The binder covers a patch of the Type IV secretion protein Rhs, from Gammaproteobacteria, made up of an exposed strand and the helices beside it. The binder itself is a 70-residue minibinder. Every structure and binding outcome here comes from computation, and none from experiment.

Target sequence: MTLEQDVLSDMDGFSPRPIIINEWEPVADILSEAFQWKGSKIDWDSLLRHVVRPIKFDSMQVDFDVKEFIKDSGLYEFLNKKDKIYYINDSSLDFAVSLDPKIFLEFVGYVIHNIPQHHYFFDESAKWCLAITSEGYIDFGVRN

Starting binder sequence: MEDFDYDKEYTLPLSGGRTAFIYLEPQESGDPDDDLVVVEVTDPDGNITLEASFRKYADEELNKYLRRIQ

The two are predicted to dock like this:
Amino acid sequence: MTLEQDVLSDMDGFSPRPIIINEWEPVADILSEAFQWKGSKIDWDSLLRHVVRPIKFDSMQVDFDVKEFIKDSGLYEFLNKKDKIYYINDSSLDFAVSLDPKIFLEFVGYVIHNIPQHHYFFDESAKWCLAITSEGYIDFGVRN
Amino acid sequence: MEDFDYDKEYTLPLSGGRTAFIYLEPQESGDPDDDLVVVEVTDPDGNITLEASFRKYADEELNKYLRRIQ
Repeated sequence: MTLEQDVLSDMDGFSPRPIIINEWEPVADILSEAFQWKGSKIDWDSLLRHVVRPIKFDSMQVDFDVKEFIKDSGLYEFLNKKDKIYYINDSSLDFAVSLDPKIFLEFVGYVIHNIPQHHYFFDESAKWCLAITSEGYIDFGVRN
Repeated sequence: MEDFDYDKEYTLPLSGGRTAFIYLEPQESGDPDDDLVVVEVTDPDGNITLEASFRKYADEELNKYLRRIQ
């Protein structure tokens, strides 16, 4: 009985349903090849724009704070209704997820409450990335 | 802020009693072209609640962001 089995089961709660991508490495390569890295973290200081704030996962306001951060970051300016958003977890899942933008916020709320470790959201253009880390930060970056 | 002067620091009042502090931050490279424009947002209690950085000379991006967080 695994976290992955629980996550796969929970996907039925979204409409439209997230698409599971079992061959996750090509999806992760989109992110890893597009951004510069300092060890295990994106080199945020190399980017055209970087926005960051602390978050507390046990706060009653965490969902609101994340929602407001995403709104203020300018992430929605990059979303086309026909595009997909990719999700990669750093170490807890052996699959990637493809999301309709319509369920993006709901899915962010789901992963911060249900999946440990680091969360990365991006799209096939790899012009932006939203990262939520277990150390208690949410980061948004836009490449040059 | 239309005409950002990289030799100055700015304070911009925001809604909700927040304040944006804007300044140029040199990087470890020592190369002035690597300098970042930093925006620090504080709440009324003085806590930093949001931090953003922009490549030097990305004035359009900076101004768009500042308008968004007003």

The binder's fourth strand pairs with the target's strand, with backbone hydrogen bonds joining binder Glu51, Ser53 and Arg55 to target Val52, His50 and Leu48, respectively. The binder's first helix lies alongside, reaching from target Leu48 and Arg49 across to Asp72 and Glu77. Each mutant is made from the best design so far, called the reference, and compared with it. All mutations are in the binder, and the starting design is the first reference.

Judge the Ile69 to Val mutant: does predicted binding to the target drop? No, it holds steady, and the reference stays. This helix residue rests against target Asp72, and valine keeps that contact despite being a carbon smaller. Binder Leu50 also picks up a contact with target Arg53, to no clear benefit.

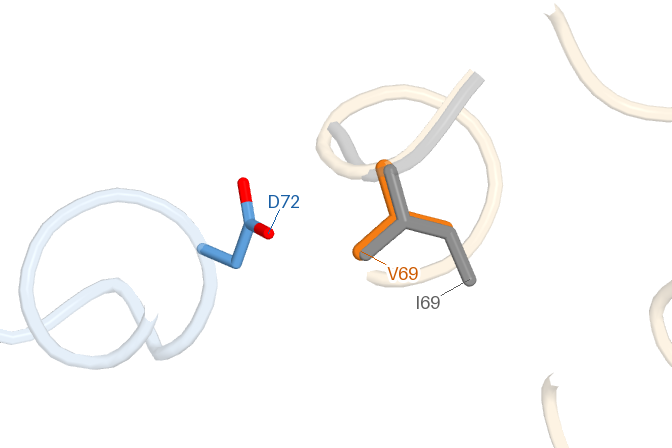
Ile69 to Val beside target Asp72, with the old side chain in gray, the new one in orange and the target in blue. Here and below, any dashes link polar atoms that lie close in one sampled model; the discussion ignores those that don't recur across predictions.

Would Glu51 to His together with Glu61 to Trp strengthen the binder's grip? No, the predicted grip is far weaker. In the reference, Glu51 pairs with target Val52 through its backbone, while Glu61 on the helix touches target Leu48 and forms a salt bridge with Arg49. The mutant cannot be placed reliably on the target. Trading that salt bridge for a bulky neutral ring is a plausible cause, though the two mutations are not separated.

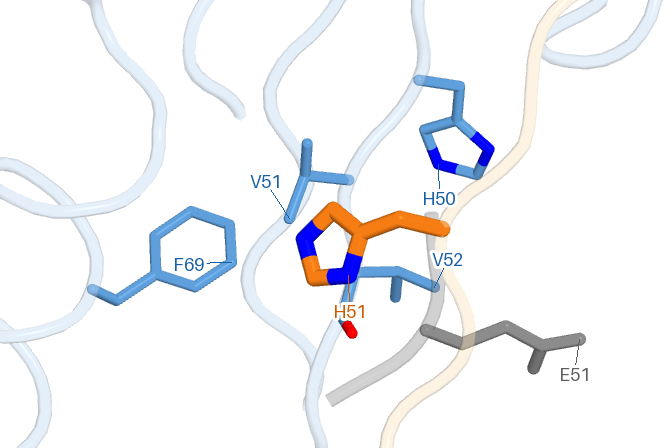
Glu51 to His, laid onto the reference's pose near target His50, Val51, Val52 and Phe69.

Which verdict describes the predicted effect on binding of Ser53 to Phe with Phe54 to Lys? Decline, and a large one. These strand neighbors normally supply backbone pairing with target His50 and a ring lying against target Arg49. The mutant has no dependable bound arrangement. Phenylalanine may crowd the paired strands, and lysine may be repelled by the arginine.

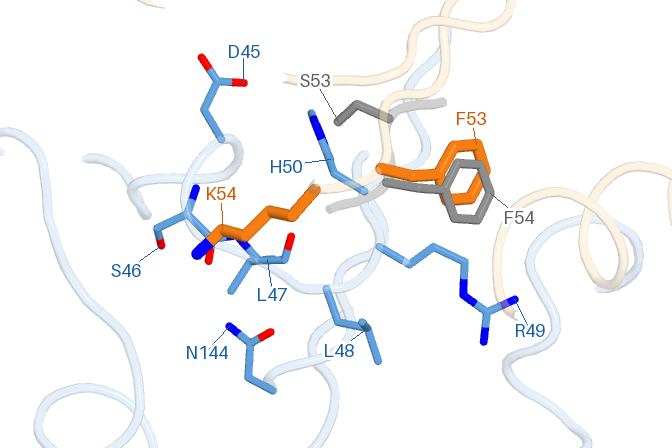
Ser53 to Phe and Phe54 to Lys, overlaid on the reference's pose by target Asp45 through His50 and Asn144.

Consider Arg67 to Glu: does binding drop? No, it is predicted to stay about level. Neither side chain at this helix position makes lasting contact with the target, which probably explains why reversing the charge matters so little. Binder Arg68 gains a hydrogen bond to the backbone of target Ser73, but the mutation is not kept.

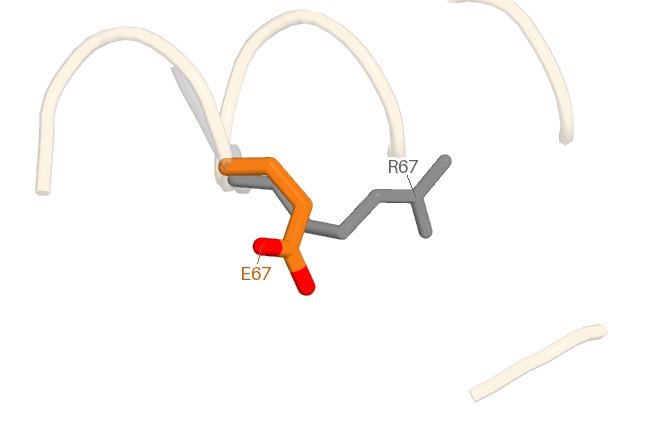
Arg67 to Glu, with no target residue near enough to be drawn.

Would Ser53 to Glu tighten the hold on the target? No, it greatly weakens the modelled hold. Serine pairs with target His50 through its backbone, which glutamate could do in principle, yet the mutant's position on the target becomes uncertain. A longer, negative side chain may fit poorly near target Asp45.

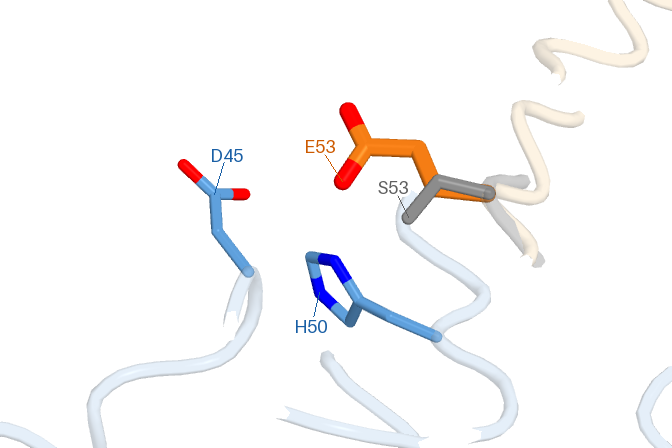
Ser53 to Glu, shown with target Asp45 and His50.

What do Ala52 to Ser and Phe54 to Met do to computed binding? Decline. On the reference's strand, Ala52 sits against target Val51 and Phe54 against target Arg49, while the mutant's contacts cannot be assigned with confidence. A polar hydroxyl may be unwelcome beside valine, or flexible methionine may be a poor substitute for the ring. Either or both could be responsible.

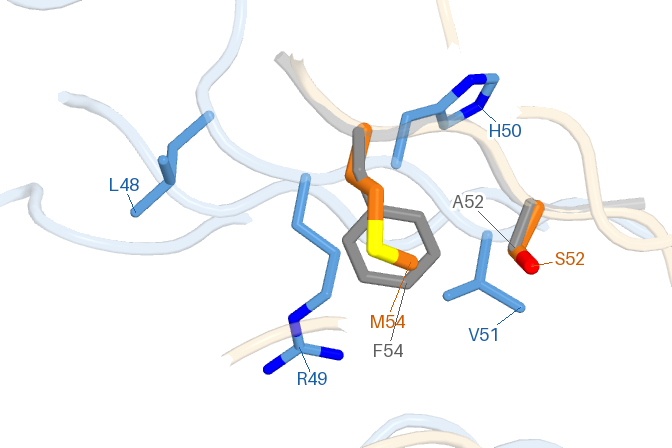
Ala52 to Ser and Phe54 to Met, opposite target Leu48, Arg49, His50 and Val51.

Judge Leu36 to Tyr combined with Ser53 to Tyr: does binding drop? Yes, it is predicted to drop. On the third strand, Leu36's contact with target Asp45 becomes a hydrogen bond to that residue's backbone, and Tyr53 keeps the pairing with target His50. Binder Arg18 and Tyr65 gain polar bonds to target Asp72, and Tyr65 also meets target Arg49. However, binder Arg55 loses its contacts with target Leu47 and Leu48, including the backbone pairing. Loosening this end of the strand seems to outweigh the gains.

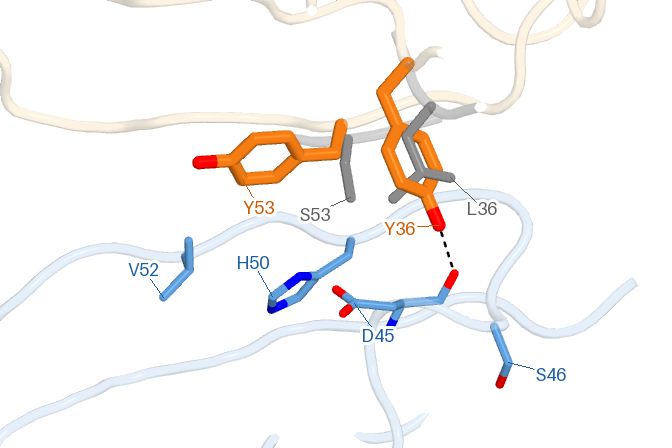
Leu36 to Tyr and Ser53 to Tyr, with target Asp45, Ser46, His50 and Val52.

Would Ser53 to Met strengthen the grip? No, it weakens the expected grip. The model no longer settles on a placement, so the pairing with target His50 cannot be confirmed. Methionine is uncharged, which suggests that the trouble at this position goes beyond glutamate's charge and may involve the room available.

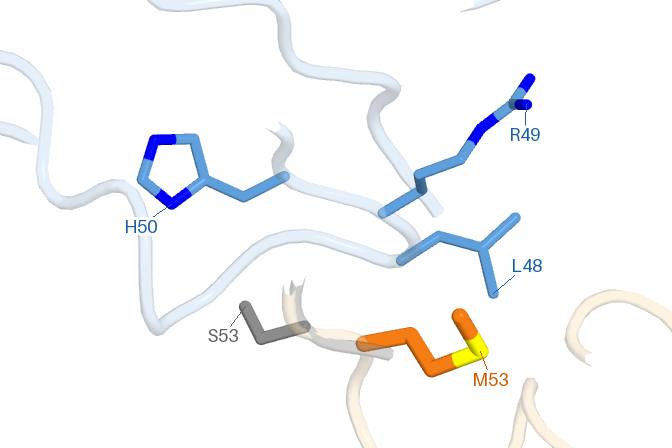
Ser53 to Met, superimposed on the reference's pose near target Leu48, Arg49 and His50.

What verdict describes the predicted binding consequence of Glu51 to Tyr? None, or nearly so, and the reference stands. Tyrosine preserves the backbone bond with target Val52 and adds packing against the same residue. Since an acid and an aromatic ring serve about equally, this strand position appears to contribute mostly through its backbone.

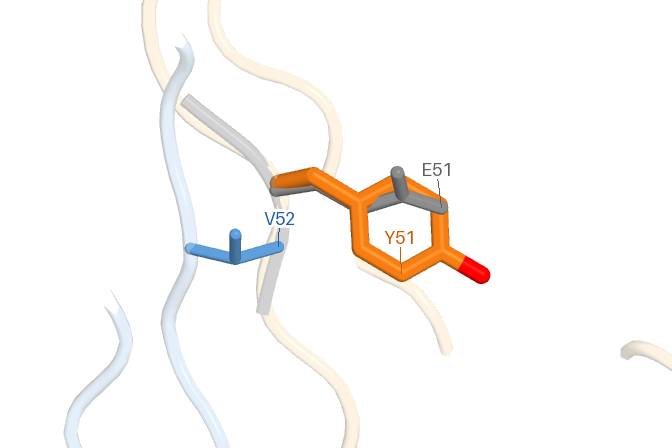
Glu51 to Tyr next to target Val52.

Take Ser53 to Asn: does binding drop? Yes, computed binding falls steeply. Where serine pairs with target His50, asparagine leaves no trustworthy picture of the complex. It is neutral, polar and only modestly larger, so polarity alone seems insufficient here. It also fares worse than the longer methionine, a difference the contacts do not explain.

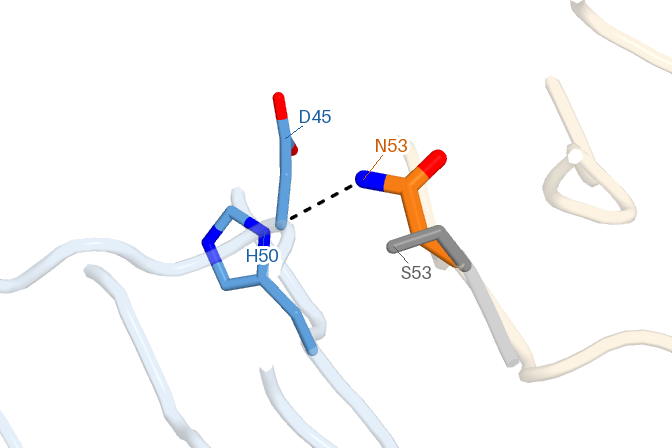
Ser53 to Asn alongside target Asp45 and His50.

Would Leu50 to Phe give the binder a firmer hold? No, the predicted hold is weaker. From the strand, Leu50 nestles against target Val51 and Phe69, a hydrophobic patch. Phenylalanine is hydrophobic too, but the mutant docks without confidence. The likely lesson is that shape matters, and a broad, rigid ring suits this spot less well than leucine.

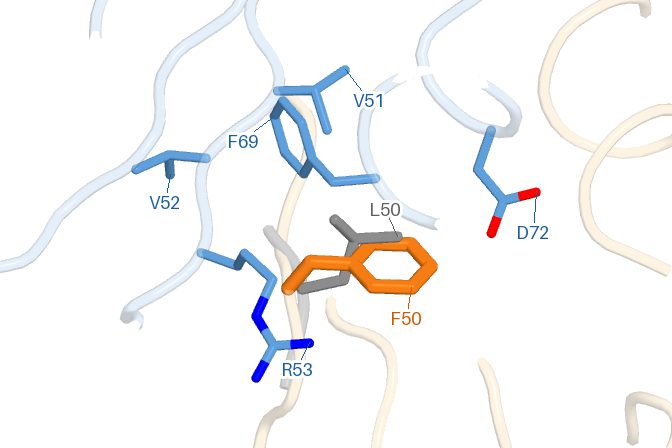
Leu50 to Phe among target Val51, Val52, Arg53, Phe69 and Asp72.

Which word sums up the modelled effect on binding of Thr49 to Gln with Phe54 to Ser? Decline, by a wide margin. Thr49, on the strand, only grazes target Arg53, whereas Phe54 lies against target Arg49. Shrinking that ring to a small polar group could remove useful packing, but the mutant has no reliable placement and glutamine may share the blame.

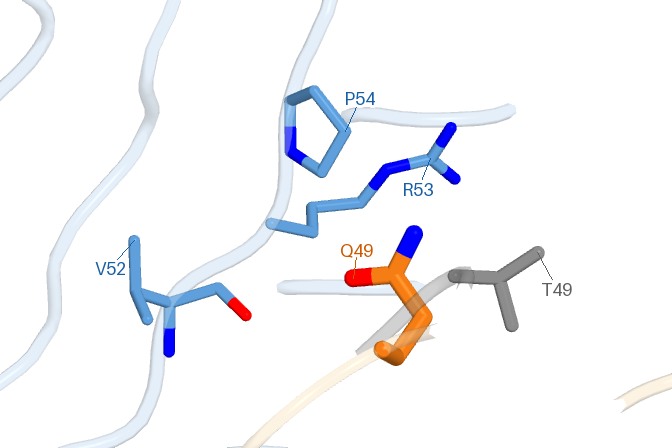
Thr49 to Gln, laid onto the reference's pose by target Val52, Arg53 and Pro54.

Judge Leu50 to Thr with Phe54 to Lys: does binding drop? Yes, sharply in the prediction. The original side chains cover target Val51, Phe69 and Arg49, and without them no convincing complex emerges. Both mutations make this face of the strand more polar, and lysine again brings positive charge toward the arginine, so both may contribute.

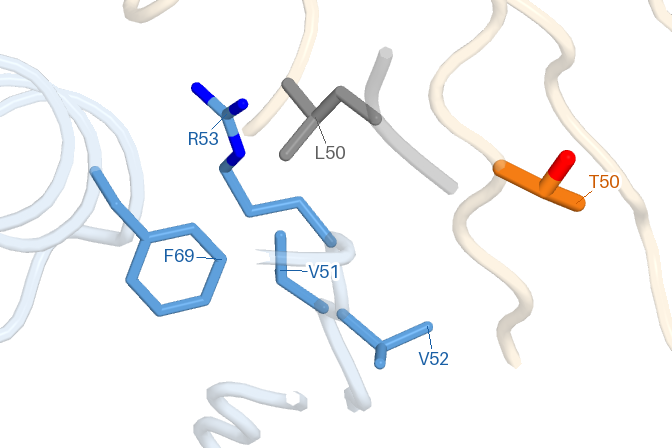
Leu50 to Thr, overlaid on the reference's pose with target Val51, Val52, Arg53 and Phe69.

Would Ile69 to Arg strengthen the grip? No, predicted binding stays roughly where it was, so isoleucine remains. Arginine keeps the contact with target Asp72 and adds a hydrogen bond to its backbone, while binder Arg18 forms a salt bridge with the same aspartate. Binder Arg68 gains packing against target Glu77 but leaves Asp72 and the like-charged Arg49, and binder Tyr65 loses target Val51. The gains and losses appear to cancel.

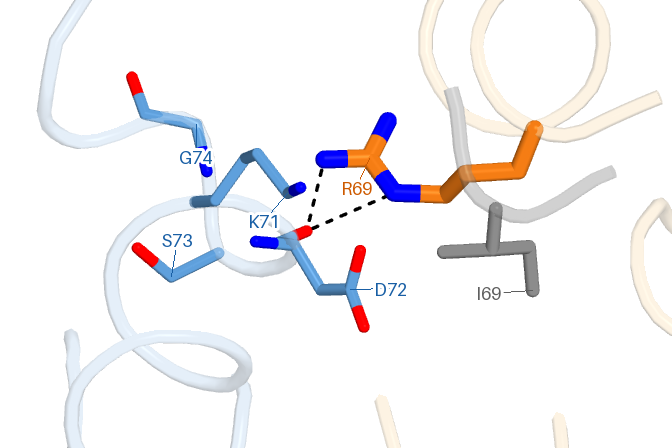
Ile69 to Arg near target Lys71, Asp72, Ser73 and Gly74.

What is the expected binding consequence of Phe54 to Tyr? None to speak of, and the mutation is not adopted. The ring still lies against target Arg49, so the added hydroxyl seems tolerated. Binder Arg55 trades its packing against target Leu47 for hydrogen bonds to the backbones of Ser46 and Leu47. Binder Leu50 reaches target Arg53, and binder Glu61 loses touch with target Leu48.

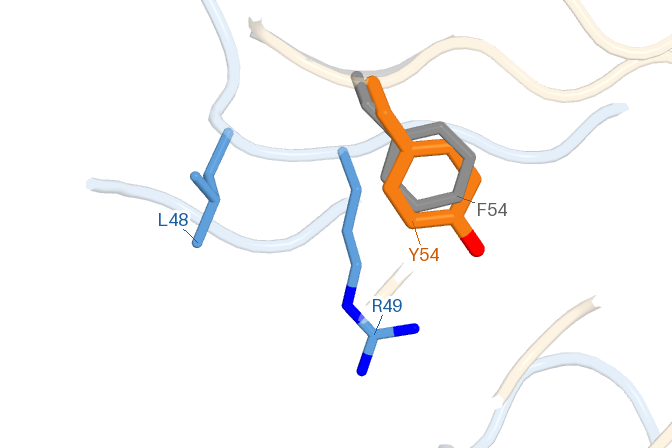
Phe54 to Tyr beside target Leu48 and Arg49.

Consider Tyr65 to Phe: does binding drop? No, predicted binding climbs a long way, and this mutant becomes the reference. Both rings reach from the helix to target Val51, and they differ only by tyrosine's hydroxyl. Burying a hydroxyl without a good partner is costly, so a wholly nonpolar ring probably suits this surface better. Binder Arg68 also gains a hydrogen bond to the backbone of target Asp72.

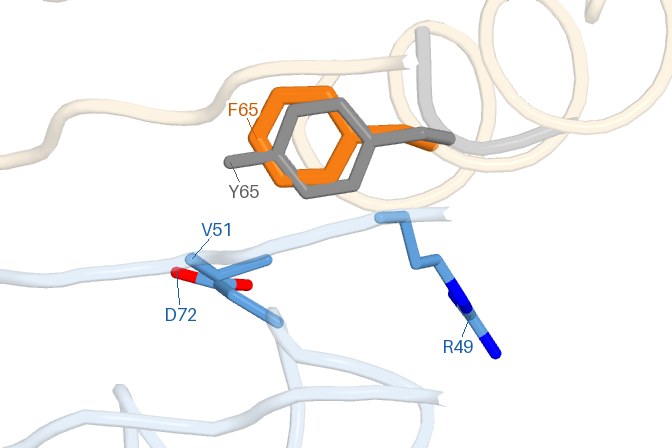
Tyr65 to Phe with target Arg49, Val51 and Asp72.

Would Asp3 to Asn with Phe54 to Ile strengthen the grip? Yes, the modelled grip is far stronger, and both mutations join Phe65 in the new reference. Position 3 lies in a loop with no persistent target contact before or after, while Ile54 takes over the ring's contact with target Arg49. Isoleucine favors strands and may steady this one, but the contacts do not explain the gain, and neither mutation is tested alone.

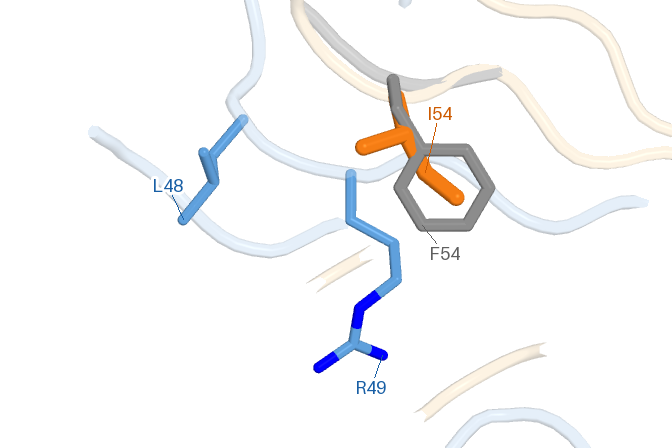
Phe54 to Ile opposite target Leu48 and Arg49.

Which verdict describes the computed effect on binding of Glu51 to Phe with Arg68 to Gly? Decline. Phe51 keeps the backbone bond to target Val52 and leans against that residue, and binder Phe65 gains a contact with target Arg49. On the helix, Arg68 spans target Asp72, Ser73 and Gly74 and forms a salt bridge with Glu77, whereas glycine only brushes Asp72. Because tyrosine at position 51 makes little difference, losing the arginine is the likelier cause, even though it removes a positive charge from beside target Arg49. Glycine may also loosen the helix.

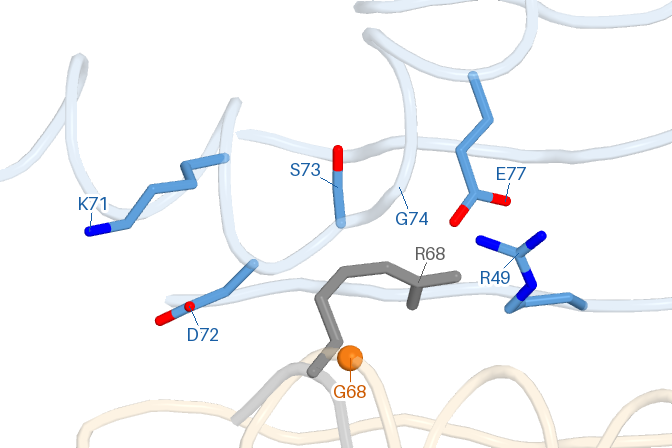
Arg68 to Gly with target Arg49, Lys71 through Gly74, and Glu77.

Judge Ser53 to Phe on its own: does binding drop? Yes, it is predicted to drop severely, and serine stays. The reference's pairing with target His50 gives way to a complex too uncertain to interpret. With Ile54 unchanged next door, this mutant shows that phenylalanine at position 53 is enough to do the damage, perhaps by crowding the paired strands.

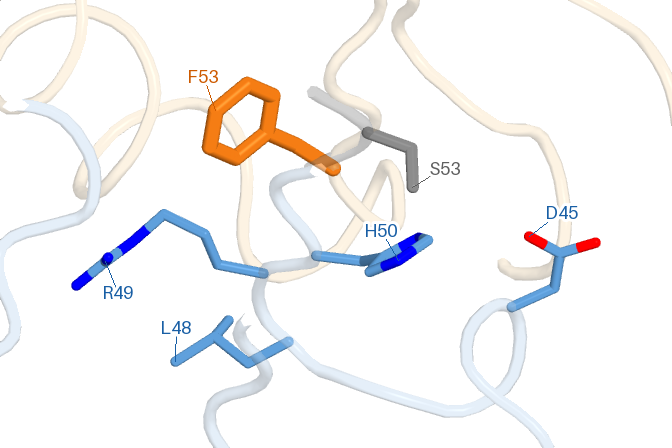
Ser53 to Phe, laid onto the reference's pose near target Asp45, Leu48, Arg49 and His50.

The best design overall carries Asp3 to Asn, Phe54 to Ile and Tyr65 to Phe. It is predicted to bind far better than the starting design, and its interface is modelled with confidence.

Final binder sequence: MENFDYDKEYTLPLSGGRTAFIYLEPQESGDPDDDLVVVEVTDPDGNITLEASIRKYADEELNKFLRRIQ

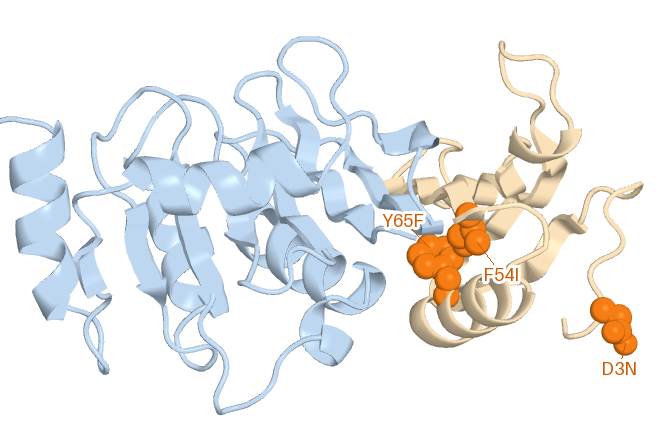
The whole final complex, with the target in pale blue, the binder in pale orange and the side chains that differ from the start as orange spheres.

Against this target, the predictions favor a binder strand that pairs with target Val52, His50 and Leu48 through the backbones of positions 51, 53 and 55. Position 51 accepts glutamate or tyrosine. Position 53 does best with its small serine, since Glu, Asn, Met and Phe each lower predicted binding on their own. On the strand's packing face, the favored side chains are nonpolar: Leu50 against target Val51 and Phe69, Ala52 against Val51, and Ile54 against Arg49, although isoleucine's advantage is seen only together with binder Asn3.

On the helix, the predictions favor a ring without a hydroxyl at position 65, over target Val51. It is flanked by binder Glu61 and Arg68, which form salt bridges with target Arg49 and Glu77, while positions 67 and 69 tolerate the changes tried. The clearest things to avoid are a larger side chain at position 53 and phenylalanine at position 50. With less certainty, because the evidence comes from paired mutations, the predictions also argue against polar or positive side chains at positions 50, 52 and 54, and against giving up either salt bridge.